Designing a minibinder against a bacterial sensory transduction regulator

The starting design was a 64-residue helical minibinder that lay across a sheet of strands on its target, a bacterial sensory transduction regulator.

Target sequence: MSDHNDIIDTLPIEELSTLLRQAGYRTNETEHNGSKQLLSASQGIGFAVRPGNTLGEGLLDFTISCALRVQGELPEGLIPAWNRGKRFSRLSRHGDFLVLEMDVIVAGGVRRAYVRANLEIWDRLLQEFLLYLRNYRDENRNESRDESHDKDDTPEHEQAISTEAAESDE

Starting binder: MNMEVDEKKYNLIEKYVKSKSEKEKEKIIEELREHYKKKYGEDLTLREAYFLLNVAFLVYYAQQ

Here is the predicted structure of the unmutated complex.
Amino acid sequence: MSDHNDIIDTLPIEELSTLLRQAGYRTNETEHNGSKQLLSASQGIGFAVRPGNTLGEGLLDFTISCALRVQGELPEGLIPAWNRGKRFSRLSRHGDFLVLEMDVIVAGGVRRAYVRANLEIWDRLLQEFLLYLRNYRDENRNESRDESHDKDDTPEHEQAISTEAAESDE
Amino acid sequence: MNMEVDEKKYNLIEKYVKSKSEKEKEKIIEELREHYKKKYGEDLTLREAYFLLNVAFLVYYAQQ
């Protein structure tokens, strides 16, 4: 059954966990307030896979998300430029957290190779997102280096993006 | 046992999200570091503590 290259239109969370492990991710299942998620990490960033719609015990779709805490104000163009210029994901802000997300649909029929391909896309998005944030911080730092004309009312002086990412698994 | 670790971590993220003070947020990070030292004997770096905060936020965020 699952060893064939069959078309699937639902995916149990346990099988999704297996696919993640086969792709080289370490996964832990968590449950808080009745909601199950898979937690993982890649490239020093923690991410979660949360169920979307379900049919029976299987997922019809799911969302992969990561969050990075940021200090201070974000530049006004950081989020819109990502969303305008990048495919396959969305970027949003929730309080102190930048959230990058990607939805995966199983409903309608896919092969497991499709799910694996989406996991590969997610890994590349994480890498691209980290580089995007670092490049954006470097550009803002360079642009603001000349703000000695005023020290107390220079608003862009504090717009450096500071994100925290740590790798905890080995 | 896992319920207690998850409960403390999720209580801290809720406090963090509701906090209006950067100094209070810094104290919450130190509480997370102390929790891991007491529970697991781990001396988290600041970077590791924020990593754990980010993951805890994803769980909190899914509940909203």

The binder's third helix made most of the contacts, running along target residues including Leu39, Gly44 to Ala48 and Ser65 to Arg69. The first helix reached the target's His32, Asp96 and Phe97, and the second contributed a salt bridge from Lys25 to Asp96. All structures and outcomes here are computed predictions, plausible but untested by experiment. Each design was built on, and compared with, the best one so far, called the reference.

1. Y10F was predicted to impair binding. The binder's Tyr10, in the first helix, had rested against the target's His32, and the variant could not be placed reliably. Phenylalanine keeps the ring, so the hydroxyl may have mattered, although no hydrogen bond to the target explained why.

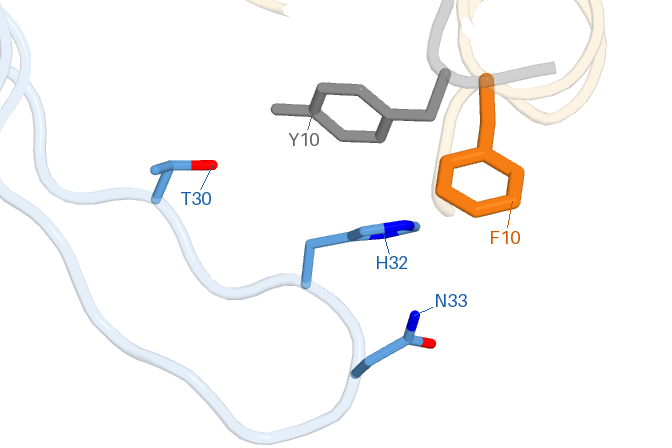
Y10F laid onto the reference pose, with the old side chain gray, the new one orange, and target Thr30, His32 and Asn33 blue. These views use one predicted model apiece and draw its polar contacts as dashes; a bond that most other predictions lack is treated as absent in the text.

2. V55S was strongly disfavored by the calculation. Val55, in the middle of the third helix, had packed against the target's Leu39 and Gly46. Serine gave no dependable pose, probably because a small polar group covers this nonpolar patch poorly.

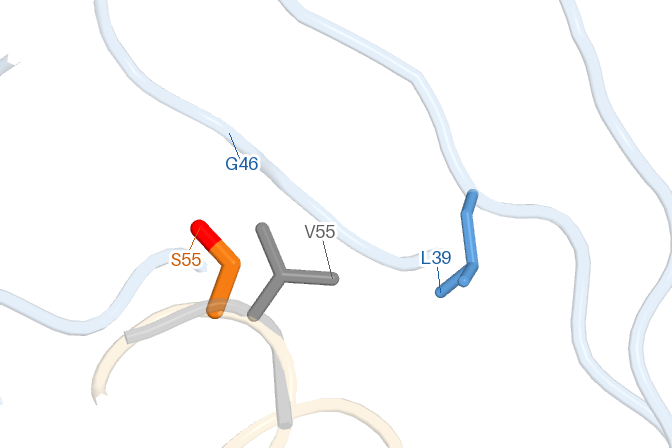
V55S overlaid on the reference pose, beside target Leu39 and Gly46.

3. Y61D was expected to hurt badly. Near the end of the third helix, Tyr61 had lain against the target's His94, Val99 and Glu101, hydrogen bonding to the histidine and glutamate. No convincing complex formed with aspartate, which likely sacrificed the packing while bringing a negative charge near Glu101.

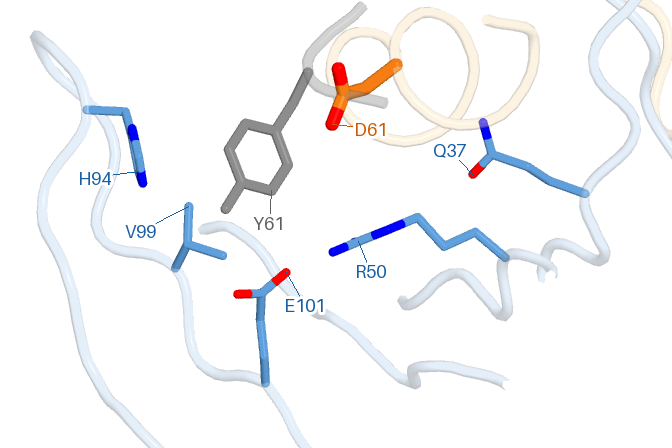
Y61D superimposed on the reference pose, with target His94, Val99 and Glu101.

4. E48Y was predicted to impair binding severely. Glu48, early in the third helix, had only grazed Glu167 near the target's C-terminus, yet tyrosine left the binder without a reliable position. So marginal a contact did not explain the loss.

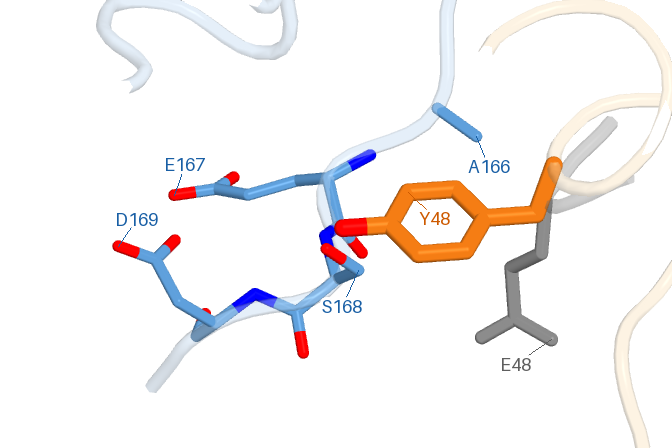
E48Y laid onto the reference pose, near target Ala166 through Asp169.

5. The calculation strongly disfavored Y50A. Tyr50, on the third helix, had hydrogen bonded to the target's Arg69 and packed against it and Glu164. The alanine variant had no trustworthy pose, suggesting that a methyl group was too short to cover the arginine.

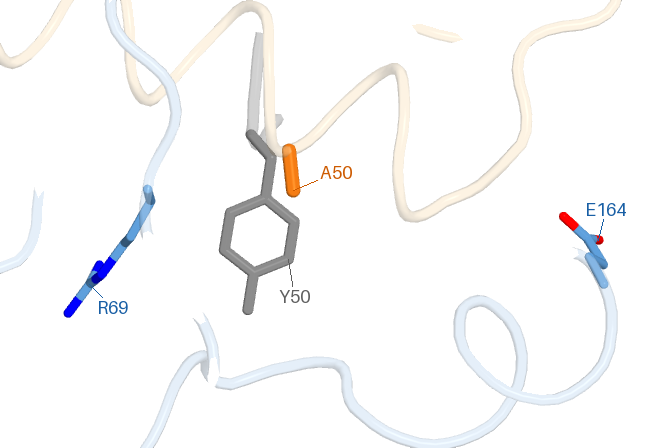
Y50A with target Arg69 and Glu164.

6. E48F was expected to hurt considerably. Replacing the same glutamate, with its faint contact to the target's Glu167, again left the placement uncertain. Both aromatic residues had now fared poorly here, for reasons the contacts did not reveal.

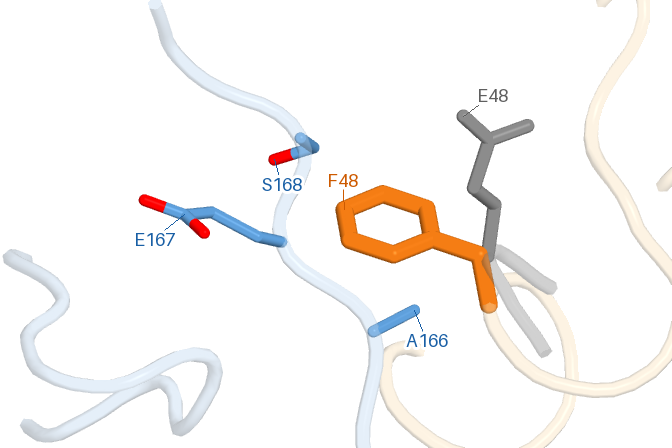
E48F overlaid on the reference pose, near target Ala166, Glu167 and Ser168.

7. Together, Y16I, N54L and L58F were predicted to impair binding greatly. The binder's Tyr16 had hydrogen bonded to the target's Arg69 and Asp96 and touched Phe97. On the third helix, Asn54 had bonded to the backbone of target Ala67 and Arg69, while Leu58 sat against Phe47, Ala48 and Ser65 to Ala67. No reliable pose remained. Lost hydrogen bonds or crowding by the new ring could have been responsible, but the effects could not be separated.

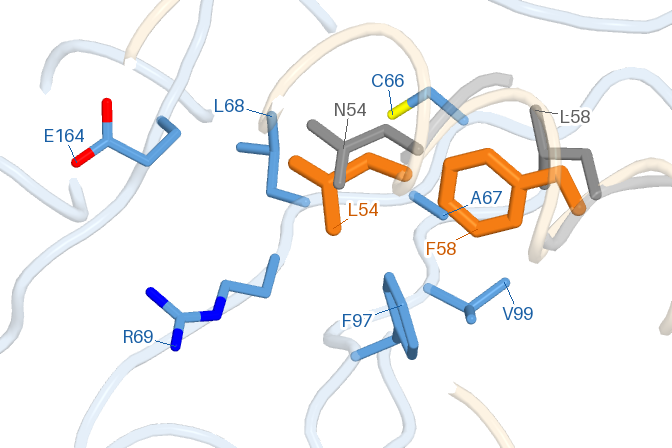
L58F and N54L laid onto the reference pose, with target Cys66 through Arg69, Phe97 and Val99.

8. I13M, R47D and Y61L together were expected to make little difference. Met13 only brushed the target's Phe97, where isoleucine had packed, and Asp47 was as peripheral as arginine had been. Leu61 lost tyrosine's hydrogen bonds and its contact with target Glu101 but still covered His94 and Val99. Elsewhere, the binder's Asn2 gained a bond to the backbone of target Glu29, and its Phe57 left Ala67. Nonpolar packing may suffice at position 61, though other changes could have masked a cost. The reference was kept.

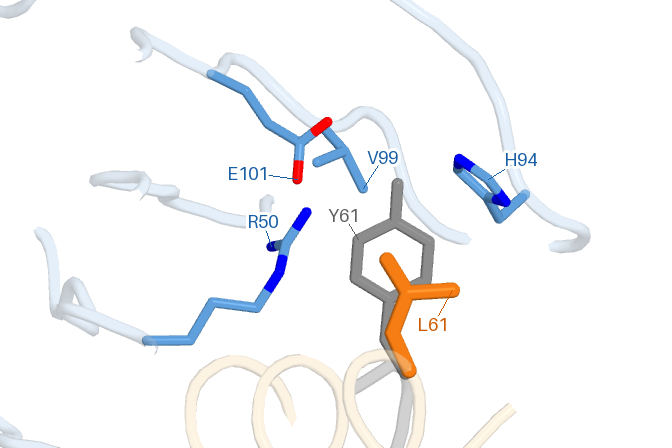
Y61L among target Arg50, His94, Val99 and Glu101.

9. F51L was heavily disfavored by the calculation. The ring of Phe51, on the third helix, had spread over the target's Gly44, Ile45 and Gly46 and touched Ala166. Leucine yielded no dependable pose, so this particular reference apparently relied on the broader coverage.

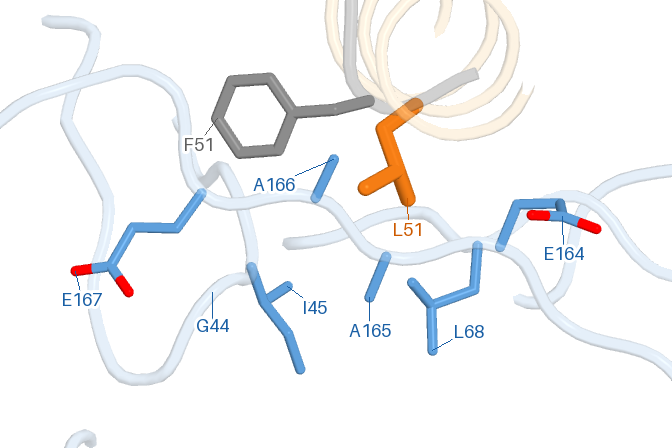
F51L superimposed on the reference pose, with target Gly44, Ile45 and Glu164 through Glu167.

10. M3F was predicted to improve binding. Neither methionine nor phenylalanine made a steady target contact from this N-terminal loop position, so the contacts left the gain unexplained. The substitution was carried forward in a new reference.

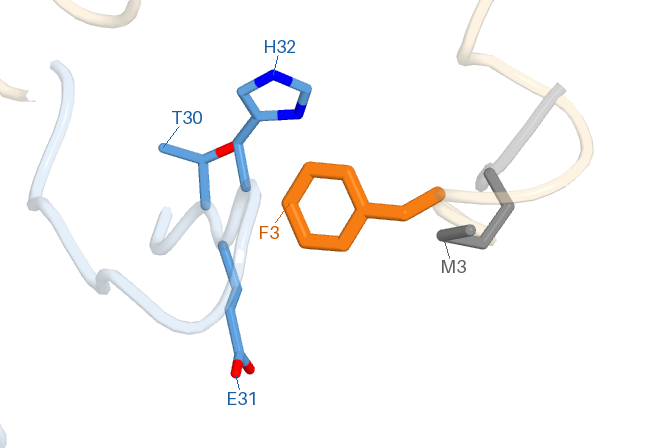
M3F with target Thr30, Glu31 and His32.

11. N54L, this time alone, was expected to hurt badly. Asn54 had packed on the target's Ala67 and Leu68 and hydrogen bonded to the backbone of Arg69. The leucine variant could not be positioned with confidence. Leucine is similar in size but lacks the amide, which pointed to the backbone bond as the important feature.

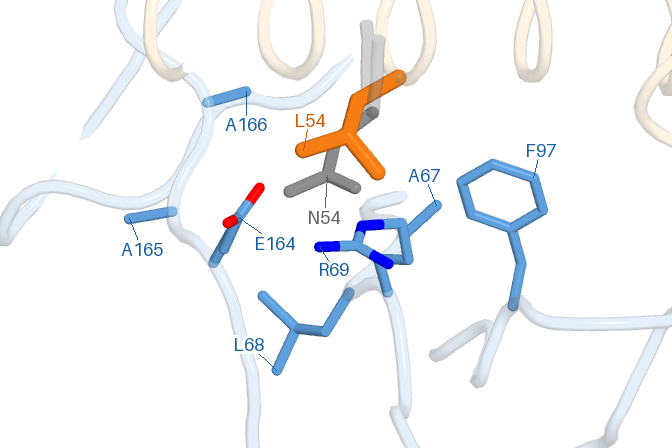
N54L beside target Ala67, Leu68, Arg69 and Phe97.

12. The calculation came out strongly against A62P. Ala62, at the end of the third helix, had lightly touched the target's Gln37 and Arg50, and proline gave no credible pose. Lacking a backbone NH, proline may have distorted the helix next to the binder's Tyr61.

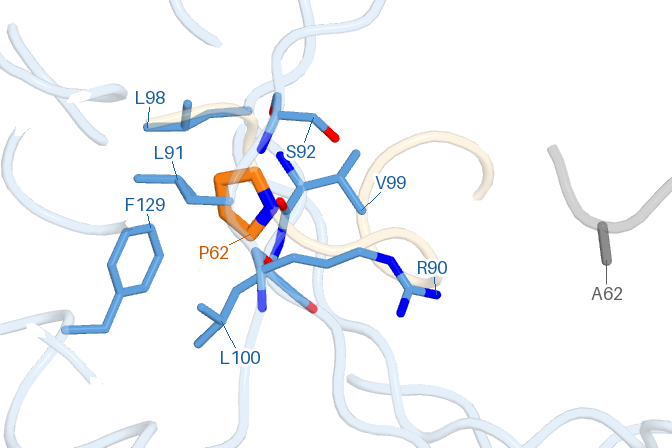
A62P laid onto the reference pose, with target Arg90 through Ser92 and Leu98 through Leu100.

13. Y50M was predicted to improve binding greatly. Methionine gave up tyrosine's hydrogen bond to the target's Arg69 but still packed against it. The binder's Phe3 also settled onto target Leu39 and Ser40, and its Glu7 hydrogen bonded to His32. Given the alanine result, position 50 seemed to need length more than a hydroxyl, and a flexible chain may have let the binder seat better. This design became the reference.

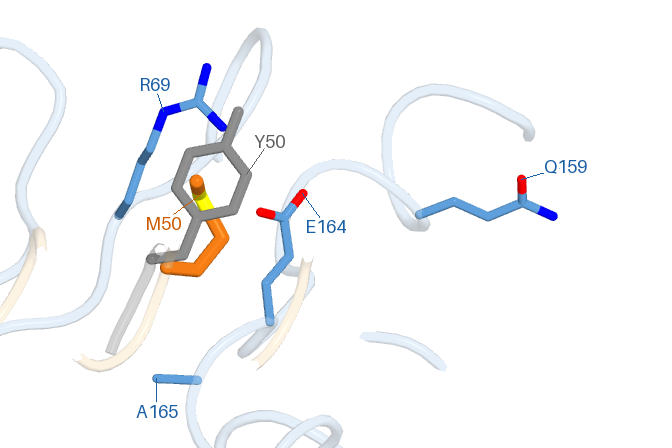
Y50M with target Arg69, Gln159, Glu164 and Ala165.

14. The combination of R47S, V55L and Q63N was favored by the calculation. Leu55 kept valine's contacts with the target's Leu39 and Gly46 and also reached Phe47, while the binder's Val5 came onto Leu39. Ser47 made no steady contact, giving up the salt bridge that arginine had formed with target Glu167 in the reference. Asn63 lost glutamine's bond to the backbone of target His32 and only skimmed that region. Fuller nonpolar packing was a plausible source of the gain, but no substitution was tested alone. All three were carried forward.

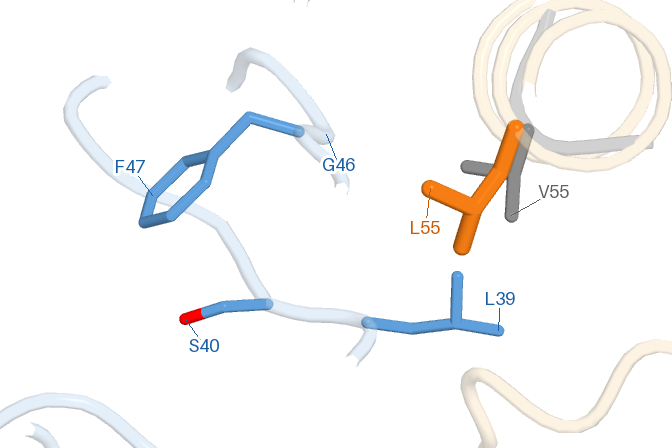
V55L against target Leu39, Ser40, Gly46 and Phe47.

15. Y10H, L58I and A62W together were expected to hurt severely. In the reference, Tyr10 had leaned on the target's His32, Leu58 had lain across Phe47, Ala48 and Ser65 to Ala67, and Ala62 had fitted against Gln37 and Arg50. The variant had no reliable placement. Isoleucine's different branching or tryptophan's bulk may have spoiled the fit, but the change at position 10 could also have contributed.

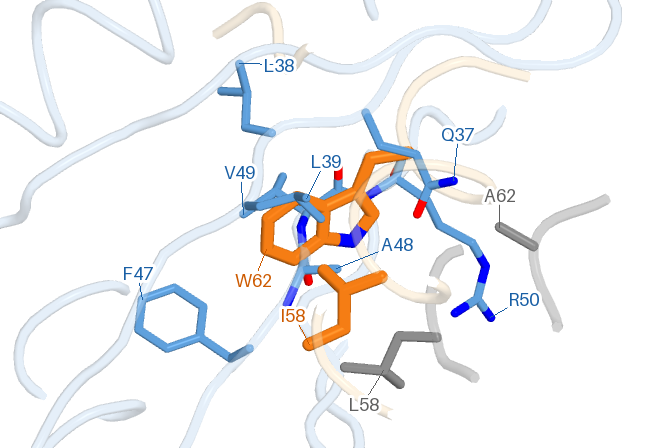
L58I and A62W overlaid on the reference pose, with target Gln37 through Leu39 and Phe47 through Arg50.

16. N54V was predicted to impair binding sharply. Valine still touched the target's Ala67 but lost Leu68 and the backbone hydrogen bonds to Ala67 and Arg69. Although the binder's Phe57 gained contact with target Val99, its Phe3, Val5 and Phe51 slipped off Ser40, Leu39 and Gly44, respectively. As with leucine, the missing amide was the likely cause.

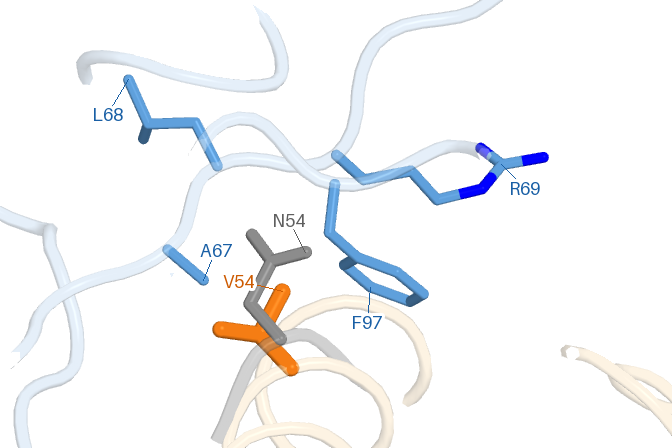
N54V beside target Ala67, Leu68, Arg69 and Phe97.

17. L55K was strongly disfavored by the calculation. Lysine hydrogen bonded to the backbone of the target's Ser40 and stayed on Gly46, but lost leucine's packing on Leu39 and Phe47. The binder's Phe3, Val5 and Phe51 lost the same contacts as in the previous design. A new hydrogen bond apparently could not pay for placing a charge on this nonpolar patch.

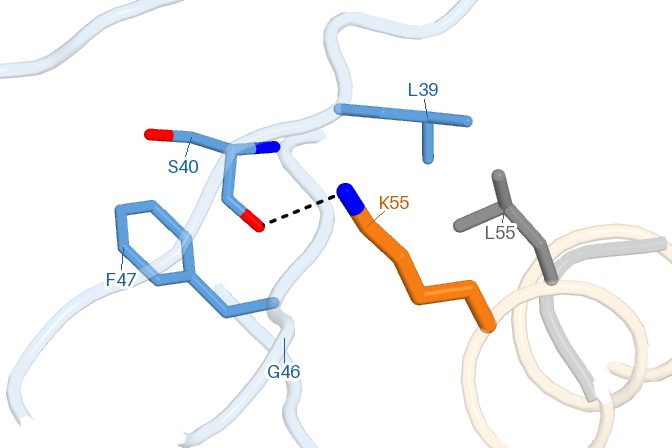
L55K with target Leu39, Ser40, Gly46 and Phe47.

18. F51L, repeated on the current reference, was predicted to leave binding about the same. Leucine touched only the target's Gly46, whereas phenylalanine had also covered Ala41, Gly44 and Ile45. The binder's Phe3 gained contact with target Asn28, and its Phe57 left Ala67. The substitutions accumulated since design 9 may have made the ring less necessary. The reference kept Phe51.

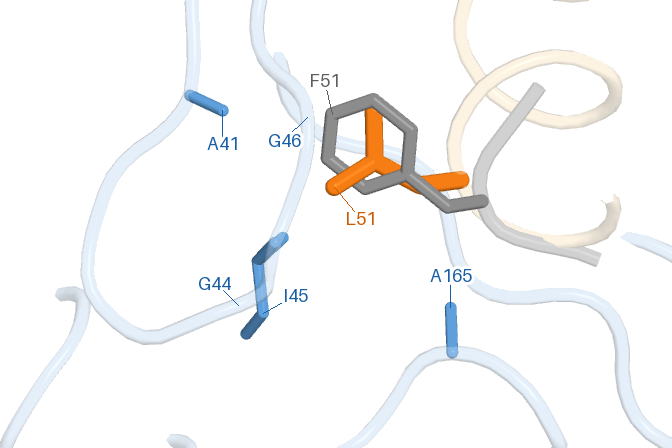
F51L with target Ala41, Gly44, Ile45, Gly46 and Ala165.

The best design overall was design 14, carrying M3F, R47S, Y50M, V55L and Q63N. It had a confidently modelled interface and was predicted to bind far better than the start.

Final binder: MNFEVDEKKYNLIEKYVKSKSEKEKEKIIEELREHYKKKYGEDLTLSEAMFLLNLAFLVYYANQ

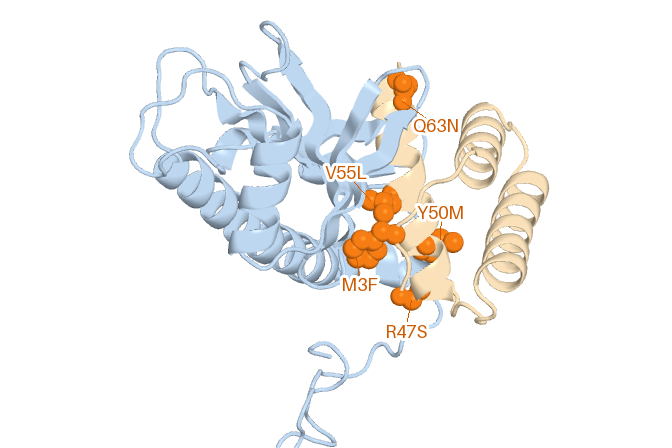
The whole final complex, with the target pale blue, the binder pale orange, and side chains that differ from the start as orange spheres.

For this target, the predictions favored a helix laying nonpolar side chains across the strands, anchored by the binder's Asn54 bonding to the backbone of target Ala67 and Arg69. Around that anchor they favored methionine at binder position 50 against Arg69, a hydrophobic residue such as leucine at 55 over Leu39, Gly46 and Phe47, and tyrosine or possibly leucine at 61 over His94 and Val99. Phenylalanine was the safer choice at 51, with leucine tolerated only in the improved background. Leu58 and Ala62 fitted closely, though position 58 was never changed alone.

At the edges, the calculations favored keeping the binder's Tyr10 against target His32, and Phe3, which ended up on Arg26 and Ser40. The binder's Tyr16 and Lys25 held the target's Asp96, while its Ile13, Leu53 and Phe57 gathered around Phe97, but none of these was tested individually. The predictions argued against nonpolar replacements at binder position 54, polar or charged residues at 55, alanine at 50, aspartate at 61, proline at 62 and aromatic residues at 48.